# Side-chain changes in a minibinder against a glyoxalase-family protein

The target was a Glyoxalase/Bleomycin resistance protein/Dihydroxybiphenyl dioxygenase.

Target sequence: MIESIDHIVITCKDINKTIDFYTKLGMKHTQFSQGRNALEFGNQKINLHIAGHEFEPKAQNPVPGSQDLCFVISIPIQQAQDKLSKHRIEIIEGPVQRTGAKGQINSVYVRDPDGNLVELSTYNG

Starting minibinder: GPEFLSDENVARVEISGKVYPLKGGAKMANAKFTLFFKDGEVDEYNYLGPFEADEAAKKTDQEMIDEAIEKYKSQ

A model of the two together, with the target as the first chain:
């Protein structure tokens, strides 16, 4: 009965730093439902909670930095590396080959402001 | 930081604000900056200033909005 992920929730320590990070990577900050915040990309979104001020119902243990996420990117891996360098975002691993949901991917890894692991991946080089 | 505030391609900035409730009497002051570019493009930035319950209880919504604006501008 499950078809896809509609959204996930990330709990963050500093919501402004989180928004700044992901908007530099091409996500769009949007607001909804009287002061809730999201980061939109493709057909999905990330809803944001502030640590200690999570909306109910919430994850049992909403620990900032506990996420390990892979995003498919719309640009070649070298262009992603150039954009990361421009924004002073350190690549902690890669480019490397990995296995994605649909086959082989090339990936680079970065950390977001809470230390979440963020993999940026392309299926075509 | 607030680099768009000194961007020569920005013709005008409008600032507005709203306060939203958080858990336990805490509040979020949302400072919204609407950017009007010289080429006719419009964009927005939202700076989010949380106030814990004891601090929020001592302030009006406008005071919290003004503090969020000043905090962003001073970065």
């Amino acid at each position: 009965m499950i078809e896809s992920i509609d959204h996930i929730v990330i709990t963050c320590k500093d919501i402004n730093k989180t928004i700044d990070f992901y908007t530099k990577l091409g996500m769009k900050h949007t607001q909804f439902s009287q002061g809730r915040n999201a980061l939109e990309f493709g057909n999905q979104k990330i809803n944001l909670h502030i640590a200690g001020h999570e909306f109910e119902p919430k994850a049992q243990n909403p620990v900032p930095g506990s996420q390990d996420l892979c995003f498919v990117i719309s640009i070649p891996i070298q262009q992603a590396q150039d954009k990361l360098s421009k924004h002073r975002i350190e690549i902690i691993e890669g480019p490397v080959q990995r296995t994605g949901a649909k086959g082989q991917i090339n990936s680079v890894y970065v950390r977001d402001p809470d230390g979440n692991l963020v993999e940026l991946s392309t299926y075509n080089g | 930081g607030p680099e768009f505030l000194s961007d020569e391609n920005v013709a005008r900035v409008e600032i507005s604000g709203k306060v939203y409730p958080l858990k336990g009497g805490a509040k979020m002051a949302n400072a919204k900056f609407t950017l009007f570019f010289k080429d006719g493009e419009v964009d927005e930035y939202n700076y989010l200033g949380p106030f814990e319950a004891d601090e929020a209880a001592k302030k009006t919504d406008q005071e919290m909005i003004d503090e969020a604006i000043e905090k962003y501008k001073s970065q």

All structures and outcomes described here were predicted by computation, and none was checked by experiment.

## The strands facing target Ile15 and His53

The first trial made the change p.Leu48Ser in the binder's third strand, where leucine lay against target Ile15 and formed a backbone hydrogen bond with target Asn16. The variant came out behind the parent (the best design so far, here the starting one) in the prediction. It had no reliable placement, perhaps because small, polar serine could not cover the nonpolar Ile15.

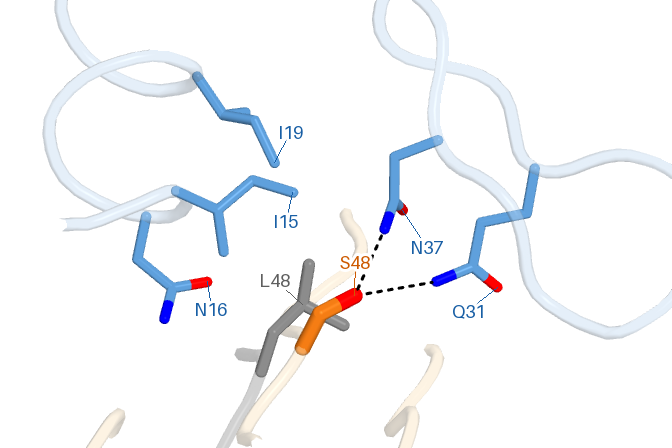
The change p.Leu48Ser is shown near target Ile15 and Asn16, with the old side chain gray, the new one orange and target residues blue. These views use one predicted model apiece and draw its polar contacts as dashes; the discussion ignores those that don't recur across predictions.

The second trial replaced the same leucine with an aromatic ring, p.Leu48His. This too finished behind, without a dependable binding mode. Histidine offered bulk, but its polar nitrogens probably suited Ile15 poorly.

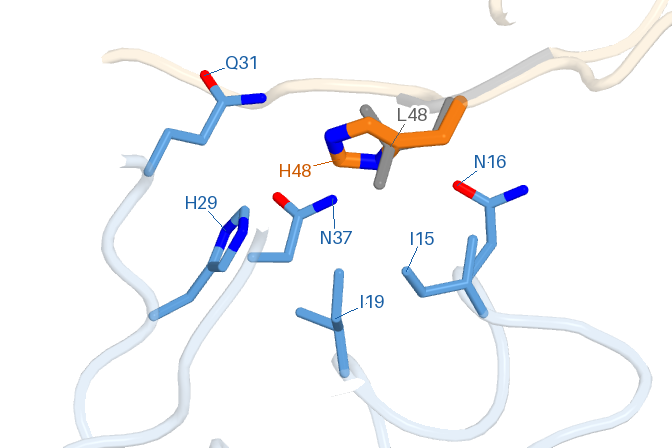
The change p.Leu48His is shown near target Ile15, Asn16 and His29.

In the first strand, p.Leu22Phe altered a residue that rested on target His53. It came out ahead in the prediction and became the parent. Phenylalanine kept His53 and also reached target Phe55, suggesting that a broad ring fitted this aromatic pair better. Binder Asn46 gained packing and a hydrogen bond with target Gln31, while binder Lys23 ceased to touch His53 and no longer lay near the like-charged target Lys58.

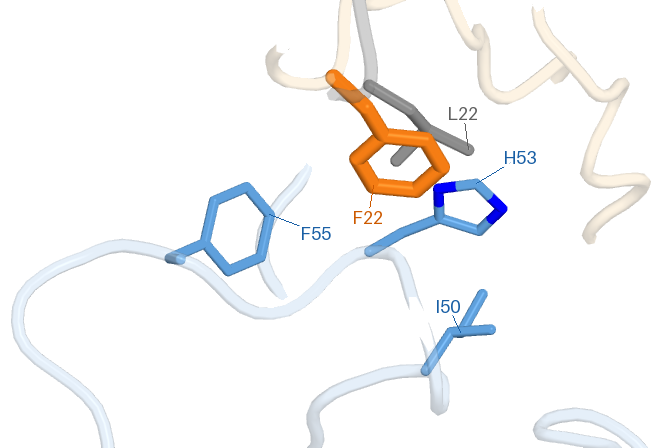
The change p.Leu22Phe is shown beside target Ile50, His53 and Phe55.

The next trial, p.Leu48Asn, returned to the leucine on target Ile15. The prediction put it far behind, and its position on the target was uncertain. Asparagine is close to leucine in size, so polarity was the likelier cause.

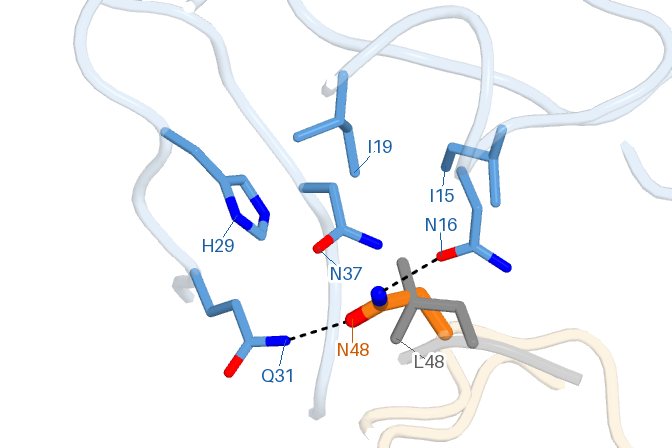
The change p.Leu48Asn is shown near target Ile15, Asn16 and Ile19.

## Around target Gln31, Gln34 and Gly35

One trial combined p.Tyr20Val and p.Glu52Ser. The first-strand tyrosine had covered target Gln34 and Gly35, and the loop glutamate had hydrogen-bonded to target His53. The pair fell far behind and yielded no trustworthy complex. Both replacements were shorter and may have fallen short of their partners, but their effects could not be separated.

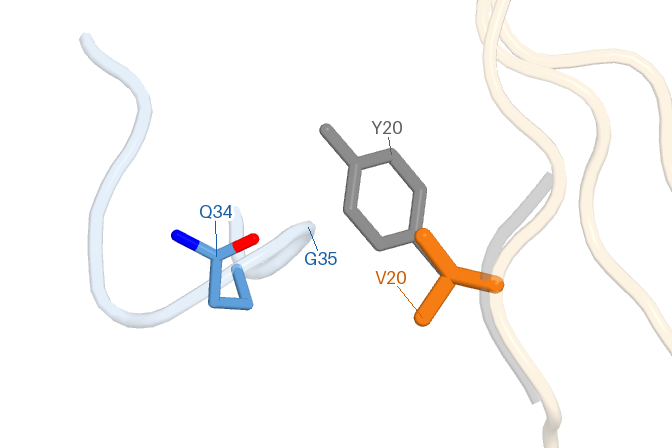
The change p.Tyr20Val is shown near target Gln34 and Gly35, with the variant overlaid on the parent's pose.

Another paired p.Phe22Gln, at the ring on target His53 and Phe55, with p.Asn46Thr, at the third-strand residue bonded to target Gln31. This variant also came out far behind, with no settled placement. Loss of aromatic packing, loss of the amide's hydrogen bond, or both could have been responsible.

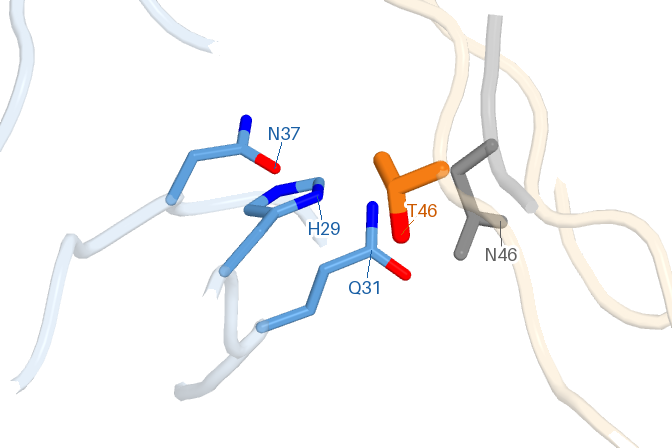
The change p.Asn46Thr is shown near target His29, Gln31 and Asn37, with the variant overlaid on the parent's pose.

## The binder's sheet and the surface around target Ile19

The change p.Val13Ile enlarged a first-strand residue that had no persistent contact with the target. It ended far behind in the prediction, and the complex became uncertain. The contacts did not explain this, although the extra methyl group may have disturbed the binder's own packing.

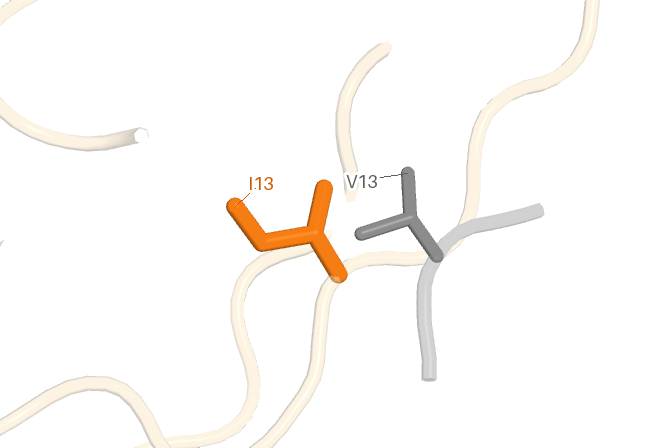
The change p.Val13Ile is shown, with no target residue near enough to draw.

Next, p.Leu48Phe, at the leucine on target Ile15, was combined with p.Glu67Ala, at a second-helix position that did not engage the target. Together they came out ahead, and both were carried forward. Phe48 retained Ile15 and the backbone bond to Asn16, and extended to target Ile19, His29 and Asn37; binder Asn46 lost its contacts with Gln31. Ala67 made no lasting contact. Fuller coverage by a large nonpolar ring was a plausible explanation, but neither change was tested alone.

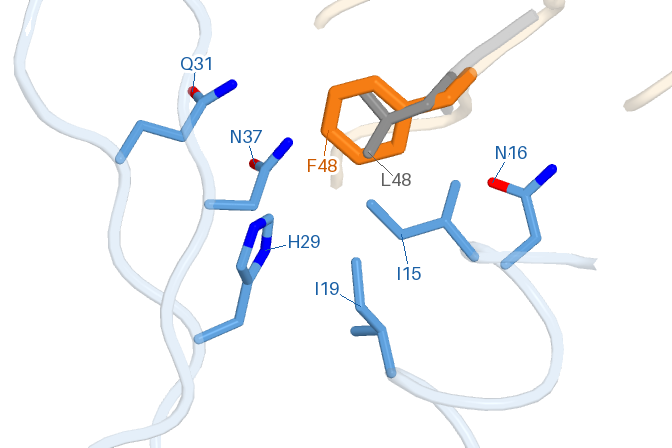
The change p.Leu48Phe is shown among target Ile15, Asn16, Ile19, His29 and Asn37.

The following trial put p.Phe48Glu at that ring and p.Glu52Leu at the hydrogen-bond partner of target His53. The result lay far behind the parent and lacked a credible pose. A carboxylate would be costly to bury against isoleucines, and a leucine side chain cannot hydrogen-bond, so either change could have contributed.

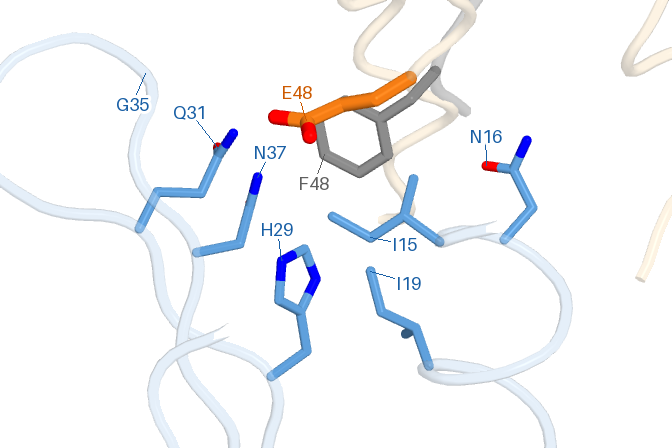
The change p.Phe48Glu is shown near target Ile15, Ile19 and His29, with the variant overlaid on the parent's pose.

In the second strand, p.Lys32Leu removed a charge from a residue with no stable target contact. The prediction placed it far behind. Leucine made no such contact either, but binder Phe22 lost its packing on target Phe55, which hinted at an indirect shift in the interface.

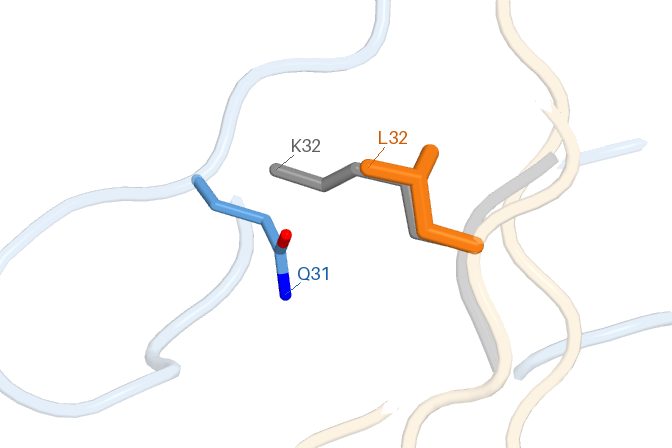
The change p.Lys32Leu is shown near target Gln31.

## The edge at target Ile50, His53 and Phe55

The change p.Pro50Ile replaced a third-strand proline that had not consistently touched the target. It came out ahead and joined the parent. The new binder Ile50 packed against the target's own Ile50, and binder Met28 gained contact with target Gly35. Isoleucine probably helped by supplying nonpolar surface, and perhaps by suiting a strand better than proline.

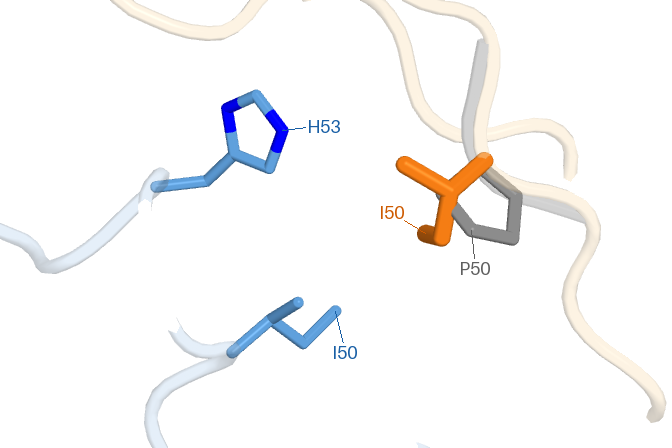
The binder change p.Pro50Ile is shown beside target Ile50 and His53.

With p.Thr34Val, a second-strand residue lacking regular target contacts exchanged its hydroxyl for a methyl group. The variant dropped far behind and could not be placed reliably. No interface contact accounted for so large an effect.

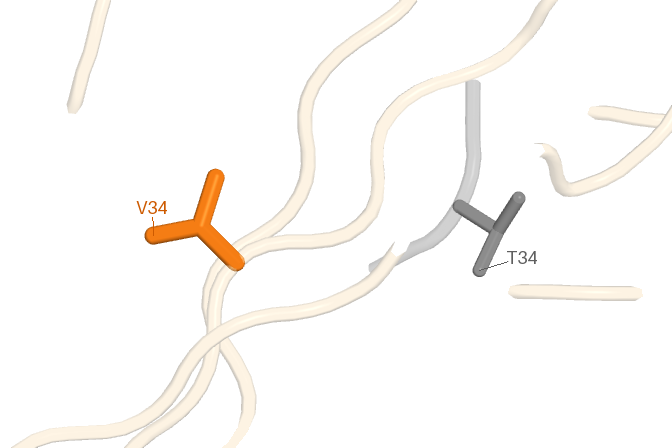
The change p.Thr34Val is shown with the variant overlaid on the parent's pose and no target residue near enough to draw.

The changes p.Phe22Arg and p.Glu52Asp both affected partners of target His53, the former also touching Phe55. They came out far behind in the prediction, with no well-defined binding mode. Arginine removed the aromatic ring and the shorter aspartate may not have reached His53, but this trial could not apportion the loss.

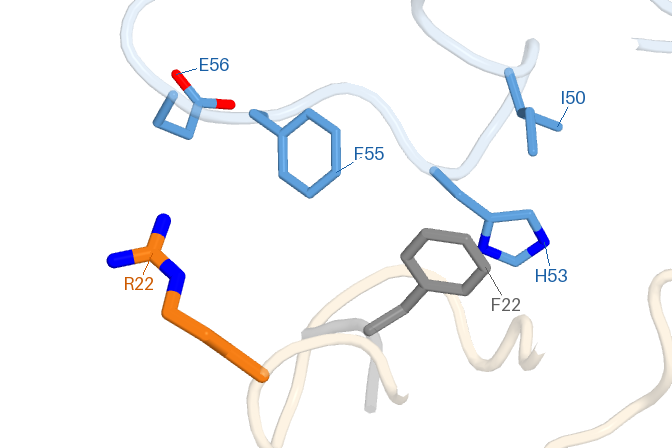
The change p.Phe22Arg is shown near target His53, Phe55 and Glu56, with the variant overlaid on the parent's pose.

A further trial joined p.Phe48Val, at the ring on target Ile15 and Ile19, to p.Ile50Arg, at the residue on target Ile50. It trailed by a wide margin, and its pose was doubtful. Shrinking one nonpolar side chain and charging the other may each have weakened the predicted packing.

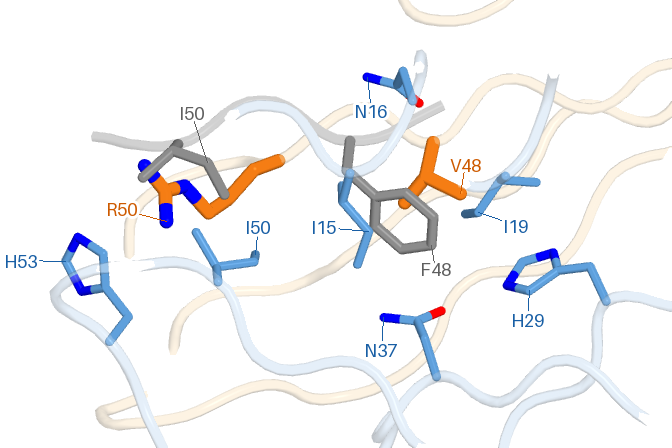
The changes p.Phe48Val and p.Ile50Arg are shown near target Ile15, Ile19, Ile50 and His53.

The change p.Phe22Arg was then made alone, again replacing the ring on target His53 and Phe55. It came out behind. Arginine touched Phe55 and hydrogen-bonded to the backbone of target Gly35, but gave up His53, which binder Ile50 now contacted. These new interactions apparently did not make up for the ring. The milder loss suggested that p.Glu52Asp had added to the earlier one.

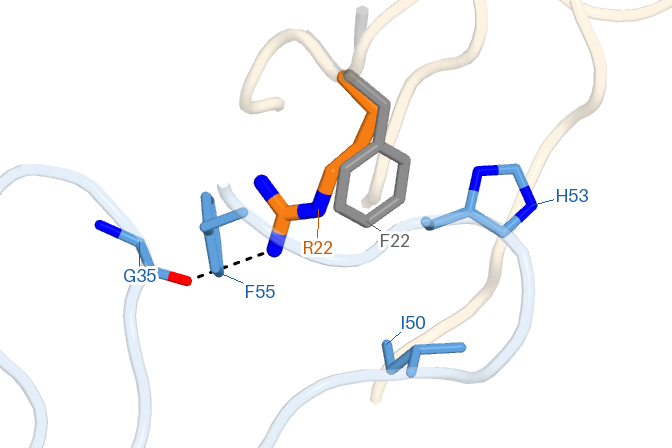
The change p.Phe22Arg is shown among target Gly35, Ile50, His53 and Phe55.

## Binder position 48 and the periphery

The change p.Phe48Ala cut back the side chain spanning target Ile15, Ile19, His29 and Asn37. The prediction left it far behind, without a secure placement. Since alanine is nonpolar and could still form the backbone bond, the site evidently needed bulk as well.

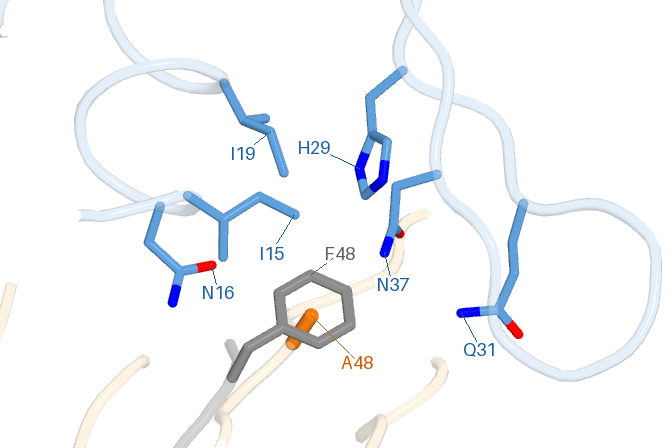
The change p.Phe48Ala is shown near target Ile15, Ile19, His29 and Asn37.

In a binder loop, p.Ser6Lys added a charge at a position with no sustained target contact. It came out ahead in the prediction and was kept. Lysine did not engage the target either, but binder Tyr45 gained a hydrogen bond to target Asp20. The benefit seemed indirect, and its mechanism was unclear.

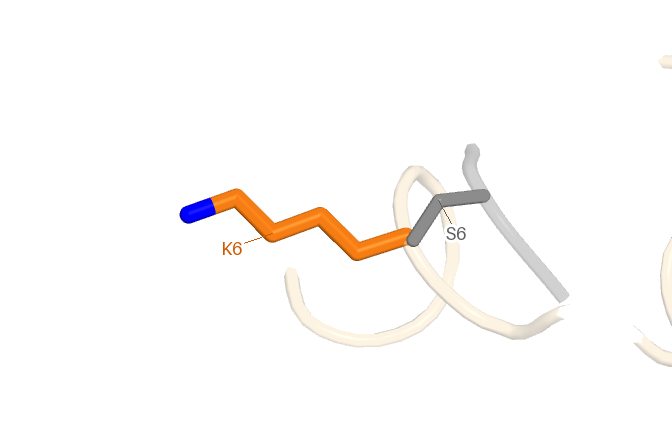
The change p.Ser6Lys is shown, with no target residue near enough to draw.

The change p.Asp54Glu lengthened a first-helix residue that made no steady contact with the target. It came out about level, and the parent was retained. Glutamate likewise stayed off the target, and preserving the charge probably left little altered.

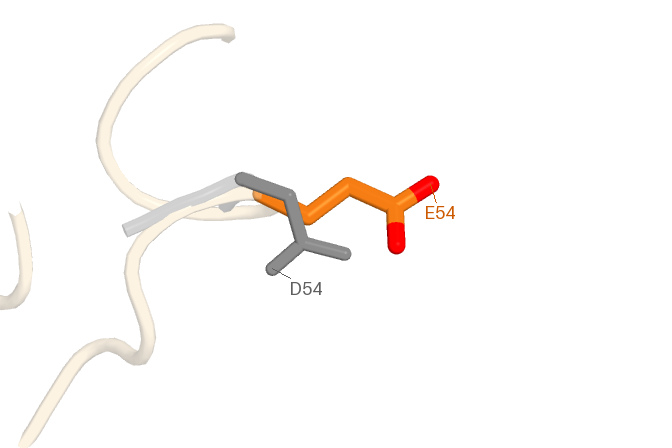
The change p.Asp54Glu is shown, with no target residue near enough to draw.

In the second strand, p.Leu35Ile exchanged another non-contacting residue for its isomer. The prediction roughly tied it with the parent, and it was not adopted. No target contact appeared, and the fold presumably accommodated either shape.

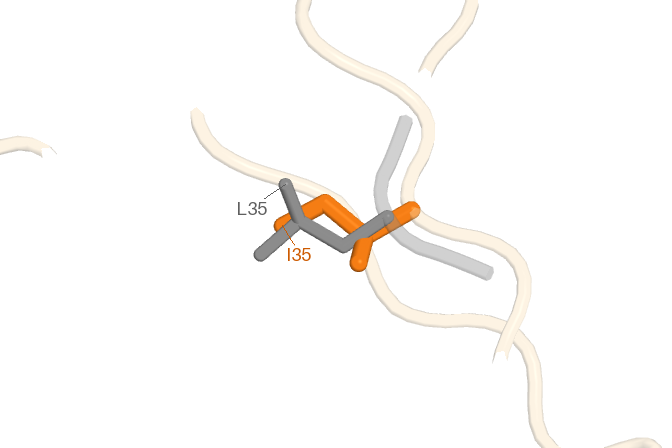
The change p.Leu35Ile is shown, with no target residue near enough to draw.

## The interface as a whole

The best design carried p.Ser6Lys, p.Leu22Phe, p.Leu48Phe, p.Pro50Ile and p.Glu67Ala. It came out far ahead of the starting design, with a confidently predicted interface.

Final minibinder: GPEFLKDENVARVEISGKVYPFKGGAKMANAKFTLFFKDGEVDEYNYFGIFEADEAAKKTDQEMIDAAIEKYKSQ

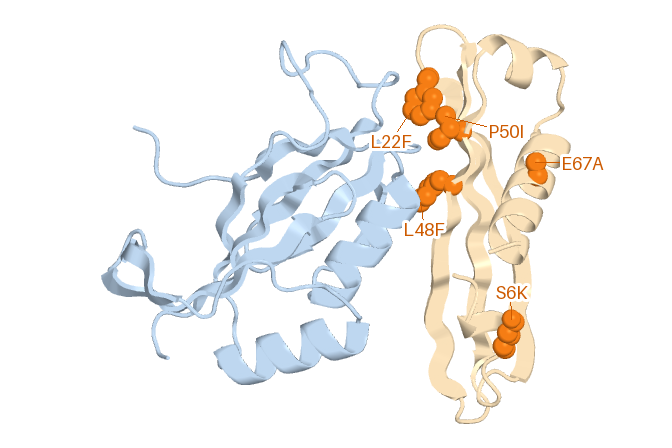
The final complex is shown with the target pale blue, the binder pale orange and the side chains that differ from the start as orange spheres.

The predictions favored large nonpolar side chains at the main packing sites. Binder position 48 did best with phenylalanine, covering target Ile15, Ile19, His29 and Asn37 while its backbone bonded to Asn16. Position 22 favored phenylalanine against target His53 and Phe55, and position 50 favored isoleucine against target Ile50.

Around these, binder Tyr20 lay on target Gln34 and Gly35, Met28 on Gly35, Asn46 on His29 and Tyr47 on Asn16. Hydrogen bonds joined binder Lys18 to target Gln34, Asn30 to Gln31, Tyr45 to Asp20 and Glu52 to His53. The predictions supported keeping Tyr20 and Glu52, though these were only altered alongside other changes.

The modelled results argued against small or polar residues at binder position 48, arginine at position 22 and, less directly, charge at position 50. They also favored leaving binder Val13, Lys32 and Thr34 as they were, since changes there were costly even without direct contact with the target.